Side-chain changes in a minibinder against a DUF2249 protein

The target was a bacterial DUF2249 domain-containing protein: MSEPTSLPVTDTSSGCGCGHDHDVPELDARTIPHAIRHGAVIGALGQVRPGAAMILVAPHNPLPLIAQIHDLEGEKVRHSYVQSGPDAWKILFERLR

The starting design was a 63-residue minibinder: EEFFADDEFEDMVEALLYALQRSPPSANRVINWFRQQGVSDRTIRRIYRAAMRLYRRLRRRAQ

The site centred on a target helix running from Leu63 to Leu72, with His34, Arg37 and His79 nearby. The binder's first helix reached from target His34 to Leu72, while its second lay against target Leu63, Ile66 and Ala67. Both approached target Asp71. All structures and binding outcomes here were computed, and none was tested by experiment. Each round altered the parent sequence, meaning the best design up to that point.

The first round changed alanine 5 to serine, aspartate 11 to asparagine and arginine 29 to lysine. Ala5 had grazed target His60, Asp11 had bonded to target His34 and Arg37, and Arg29 had formed a salt bridge with target Asp71. These changes yielded a far looser predicted binder, with no reliable placement on the target. Losing the charge at position 11 may have contributed.

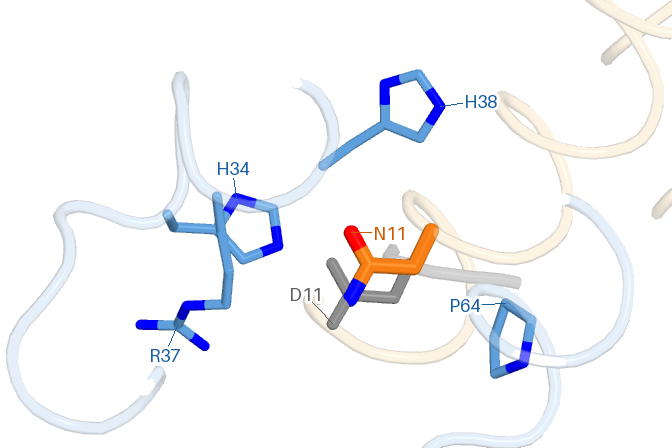
Aspartate 11 (gray) to asparagine (orange), with target His34, Arg37, His38 and Pro64 (blue). Only one of the repeated predictions is pictured each time, with dashes for its possible hydrogen bonds; the description keeps to bonds found in a majority of the models.

The second round changed tryptophan 33 to tyrosine and arginine 46 to methionine. Trp33 had lain against target Leu63, Ile66, Ala67 and His79 and hydrogen-bonded to the Leu63 backbone, whereas Arg46 had no lasting contact. Predicted binding surpassed that of the parent sequence, and both changes were kept. Tyr33 touched target Ile66 and Ala67, and Met46 stayed off the interface. The smaller ring may have fitted more easily, though the contacts did not explain the gain.

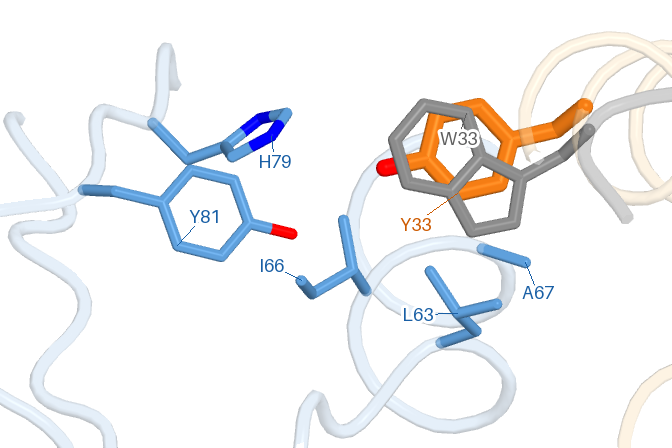
Tryptophan 33 to tyrosine, with target Leu63, Ile66, Ala67 and His79.

The third round changed aspartate 7, which had rested on target His34, to glutamate, and leucine 54, away from the interface, to arginine. The variant was a stronger binder in the model and became the parent sequence. Glu7 kept the histidine contact and added a salt bridge to target Arg37, probably because its extra methylene group extended the acid's reach. Arg54 found no partner, although an indirect contribution remained possible.

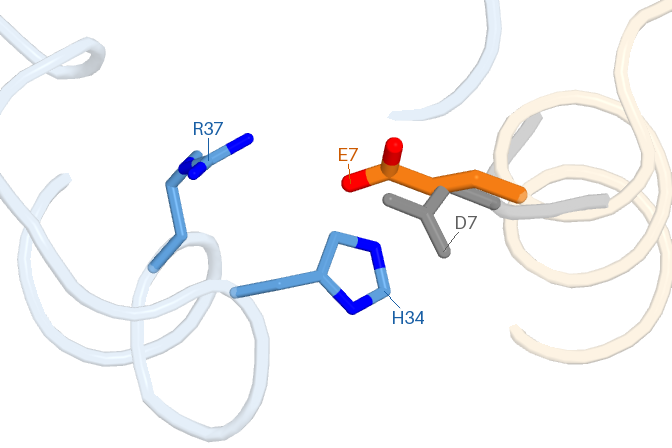
Aspartate 7 to glutamate, with target His34 and Arg37.

The fourth round changed alanine 5 to serine, tyrosine 18 to tryptophan and aspartate 41 to glutamate. Only Tyr18 had made steady contact, with target Gln68 and Leu72. The changes yielded a tighter predicted binder, and all were carried forward. Trp18 covered target Asp71 as well, while Ser5 and Glu41 remained unengaged. Binder Ala15 and Val30 gained packing, and Arg22 and Phe34 lost some. Broader coverage of the target helix by the indole ring was a plausible cause.

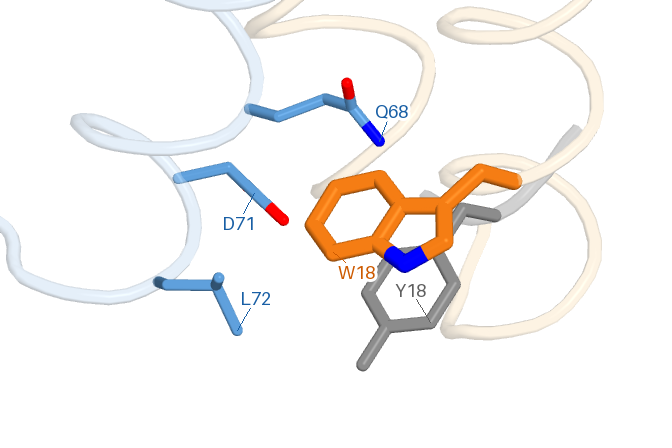
Tyrosine 18 to tryptophan, with target Gln68, Asp71 and Leu72.

The fifth round changed alanine 15 to asparagine and arginine 22 to valine. Ala15 had sat against target Pro64 and Gln68, and Arg22 had paired with target Asp71. Computed binding trailed far behind that of the parent sequence, and no dependable complex emerged. Asparagine may have crowded a close approach between helices, and valine could not supply a salt bridge.

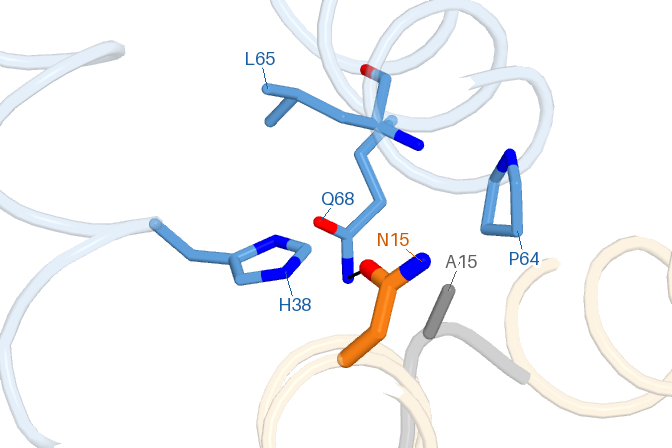
Alanine 15 to asparagine, with target His38, Pro64, Leu65 and Gln68.

The sixth round combined aspartate 11 to threonine with alanine 15 to asparagine. Both old residues had touched target Pro64, and Asp11 had also met target His38 and hydrogen-bonded to His34. The variant was predicted to be a much weaker binder and could not be placed with confidence. Because Arg22 was intact this time, the result pointed to position 11, position 15 or both.

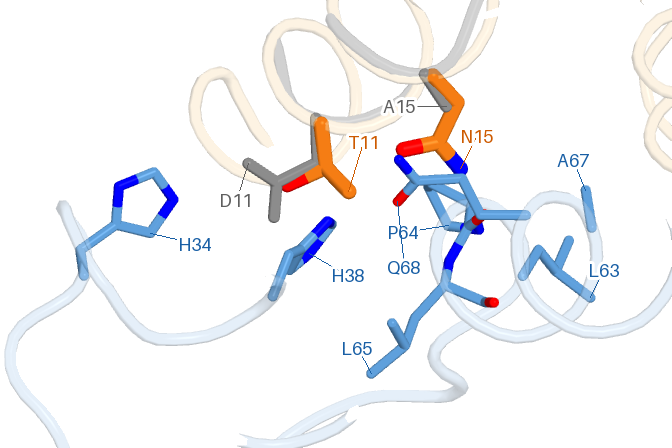
Aspartate 11 to threonine and alanine 15 to asparagine, laid onto the parent's pose, with target His34, His38, Pro64 and Gln68.

The seventh round changed aspartate 11 to glutamine, arginine 22 to alanine and valine 39 to methionine. The old residues had, respectively, bonded to target His34, paired with Asp71 and brushed Leu63. The changes yielded a far looser binder in the model, with an uncertain binding position. Removing charged contacts at both ends of the site was the likely reason.

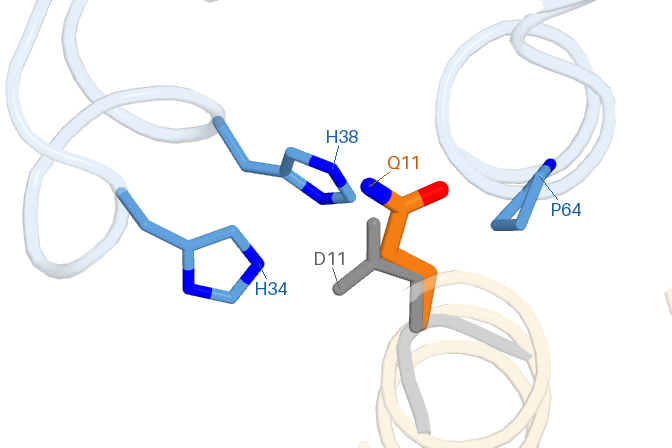
Aspartate 11 to glutamine, laid onto the parent's pose, with target His34, His38 and Pro64.

The eighth round changed tryptophan 18 to tyrosine, arginine 22 to lysine and tyrosine 33 to valine. Trp18 had covered target Gln68, Asp71 and Leu72 beside the Arg22 salt bridge. Tyr33 had lain on target Ile66 and Ala67 and by now also hydrogen-bonded to His79. Predicted binding fell far short of that of the parent sequence. Lys22 preserved the salt bridge, but Tyr18 only skimmed target Gln68 and Val33 reached only Ala67, suggesting that lost aromatic packing was responsible.

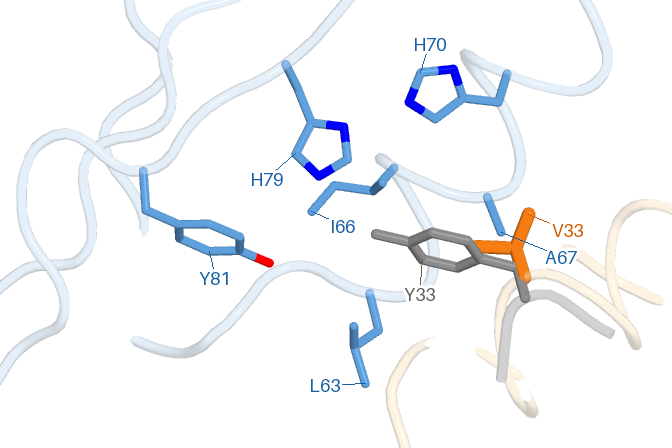
Tyrosine 33 to valine, with target Ile66, Ala67 and His79.

The ninth round changed glutamate 8 to glutamine, methionine 12 to isoleucine and tryptophan 18 to alanine. Glu8 had touched target His60, Met12 target Pro64, and Trp18 the target patch around Leu72. The variant was a much weaker predicted binder. Gln8 and Ile12 kept their partners, whereas Ala18 scarcely reached target Gln68. New packing by binder Arg22, Val30 and Phe34 apparently could not replace the missing ring.

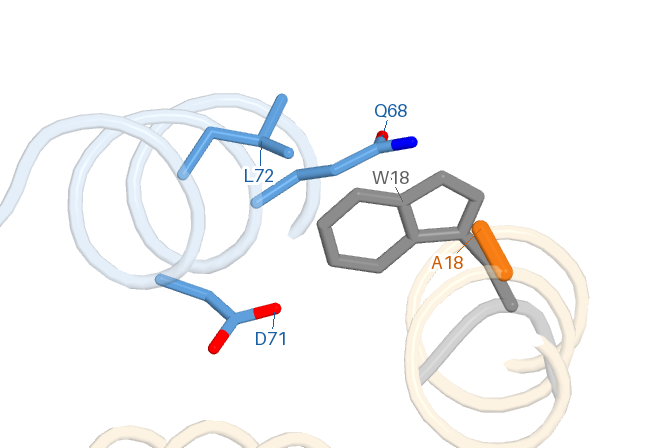
Tryptophan 18 to alanine, with target Gln68, Asp71 and Leu72.

The tenth round changed glutamate 8, beside target His60, to glutamine, and tyrosine 33, hydrogen-bonded to target His79, to phenylalanine. This yielded a binder predicted to be about equivalent to the parent sequence, which was retained. Gln8 held its contact, and Phe33 lost the hydrogen bond but added packing on target Leu63 and His70. Unless the two changes offset each other, the ring seemed to matter more than its hydroxyl, and the charge at position 8 seemed dispensable.

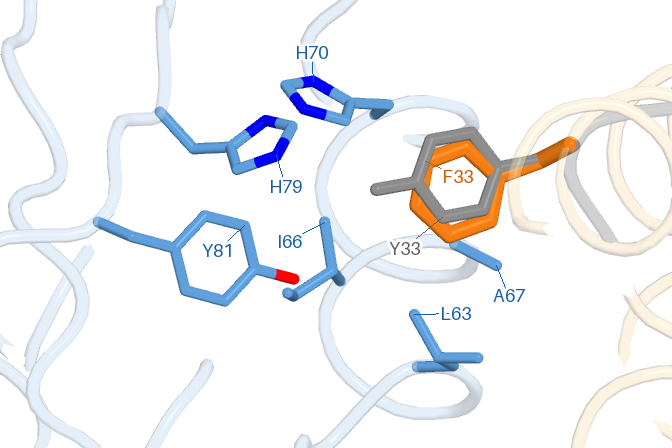
Tyrosine 33 to phenylalanine, with target Leu63, Ile66, Ala67, His70 and His79.

The eleventh round changed aspartate 11 to glutamate and methionine 12 to arginine. Both had touched target Pro64, and Asp11 had also engaged target His34 and His38. Modelled binding lagged far behind that of the parent sequence. Glu11 touched only target His34, without the hydrogen bond, and binder Glu7 lost its packing there. Arg12 still met target Pro64. The longer acid may have fitted poorly, or a charge may have been unwelcome against the nonpolar proline.

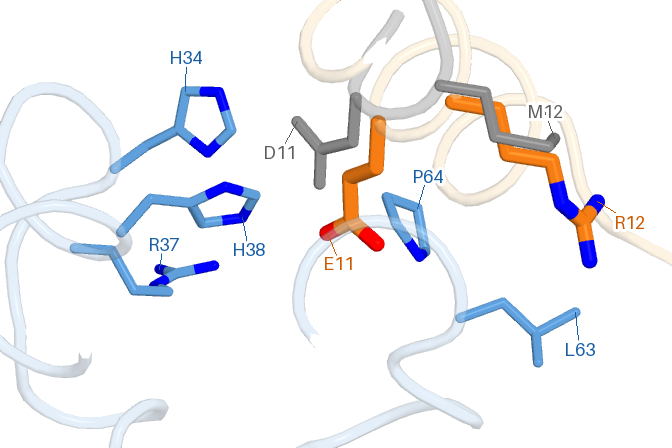
Aspartate 11 to glutamate and methionine 12 to arginine, with target His34, Arg37, His38 and Pro64.

The twelfth round changed glutamate 8 to arginine and phenylalanine 34 to tryptophan. Glu8 had rested on target His60, and Phe34 on target Leu63 and Pro64. The variant was computed to be a much weaker binder. Yet Arg8 kept its contact, and Trp34 added packing on target Ala67 and a hydrogen bond to the Leu63 backbone. The contacts did not explain the loss.

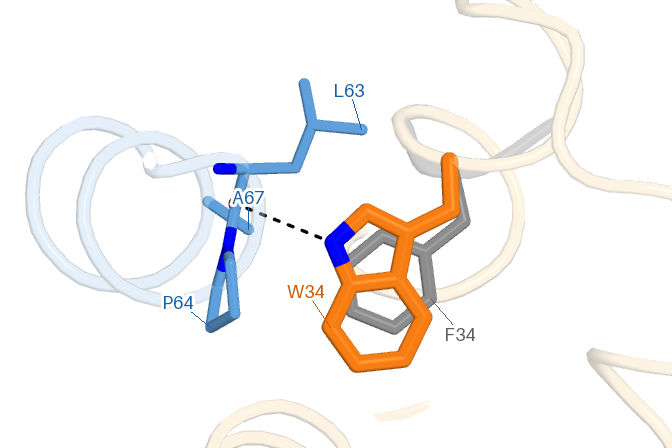
Phenylalanine 34 to tryptophan, with target Leu63, Pro64 and Ala67.

The thirteenth round changed tryptophan 18 to tyrosine and serine 26 to arginine. Trp18 had spanned target Gln68, Asp71 and Leu72, and Ser26 had hydrogen-bonded to that aspartate. The changes yielded a far looser predicted binder. Tyr18 retained only target Leu72. Arg26 formed a salt bridge to target Asp71, but binder Arg29 lost its own, and Tyr33 lost its hydrogen bond. The new arginine probably displaced an existing partner while the smaller ring gave up coverage.

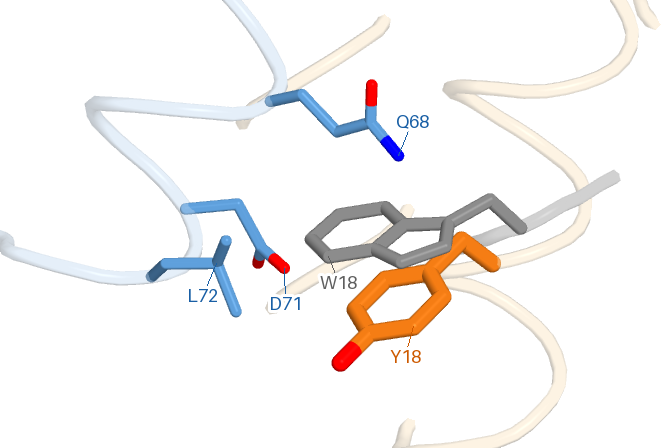
Tryptophan 18 to tyrosine, with target Gln68, Asp71 and Leu72.

The fourteenth round changed glutamate 8 to asparagine and tyrosine 33 to threonine. Glu8 had met target His60, and Tyr33 target Ile66, Ala67 and His79. Predicted binding trailed that of the parent sequence by a wide margin. Asn8 merely grazed target Asn61 and Pro64, and Thr33 touched only target Ala67. Like valine, threonine seemed too short to stand in for a ring.

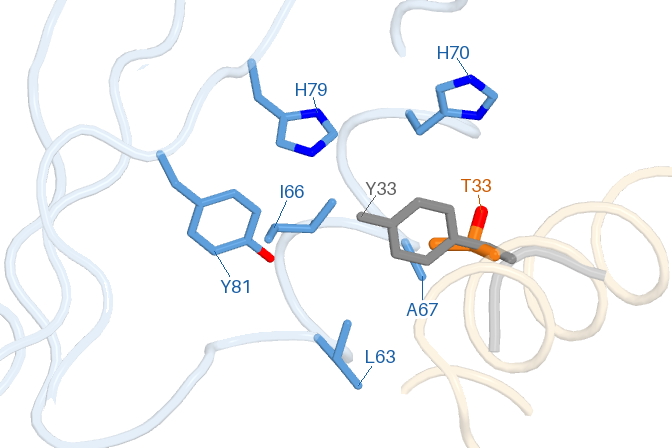
Tyrosine 33 to threonine, with target Ile66, Ala67 and His79.

The fifteenth round changed glutamate 7 to threonine, glutamate 8 to serine and tyrosine 33 to glutamine. Glu7 had bonded to target His34 and Arg37, Glu8 had touched target His60, and Tyr33 had linked target Ile66, Ala67 and His79. The variant was a far weaker binder in the model, with no trustworthy arrangement. Losing a salt bridge and an aromatic contact together was a likely cause.

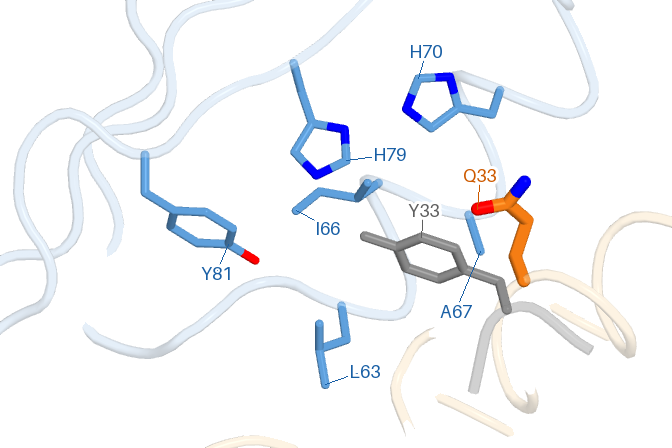
Tyrosine 33 to glutamine, with target Ile66, Ala67 and His79.

The sixteenth round changed arginine 22, paired with target Asp71, to tyrosine, and glutamine 37, against target Leu63, to arginine. The changes yielded a much looser predicted binder whose placement was unresolved. Tyrosine could not replace the positive charge, and arginine may have been a poor neighbour for the nonpolar leucine.

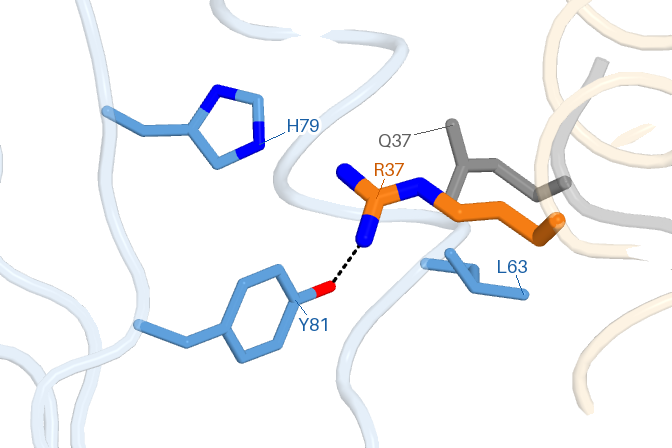
Glutamine 37 to arginine, with target Leu63, His79 and Tyr81.

The best design was therefore the product of the fourth round, carrying Ser5, Glu7, Trp18, Tyr33, Glu41, Met46 and Arg54. It had a confidently modelled interface and was predicted to bind far better than the starting design.

Its sequence was: EEFFSDEEFEDMVEALLWALQRSPPSANRVINYFRQQGVSERTIRMIYRAAMRRYRRLRRRAQ

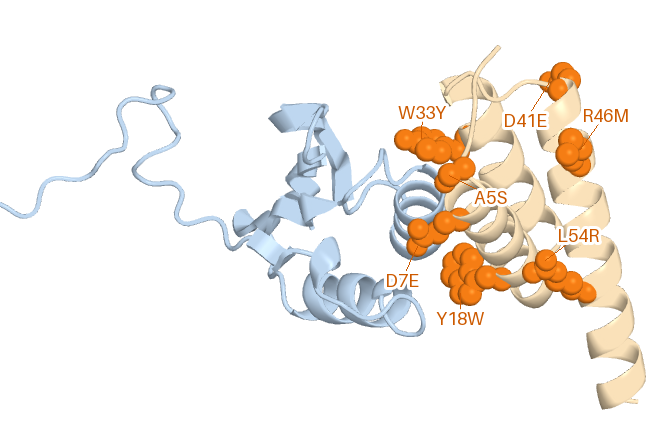
The final complex, with the target pale blue, the binder pale orange and the side chains that differ from the start as orange spheres.

Because every round combined changes, the preferences of single positions remained inferences. The predictions favored two aromatic anchors on the binder: tryptophan at 18, over target Gln68, Asp71 and Leu72, and tyrosine or phenylalanine at 33, against target Ile66, Ala67 and His79. At one end of the site they favored binder Glu7 and Asp11, facing target His34 and Arg37. At the other they favored binder Arg22, Ser26 and Arg29 around target Asp71. Between these polar groups, the nonpolar binder residues Met12, Ala15, Val30 and Phe34, together with Gln37, covered target Leu63, Pro64 and Ala67.

The predictions disfavored variants that shrank Trp18, removed the ring at 33, replaced Asp11 or took the positive charge from 22. They also disfavored those with larger side chains at 15, 26 or 34, or arginine at 12 or 37, even when a new residue made a bond of its own.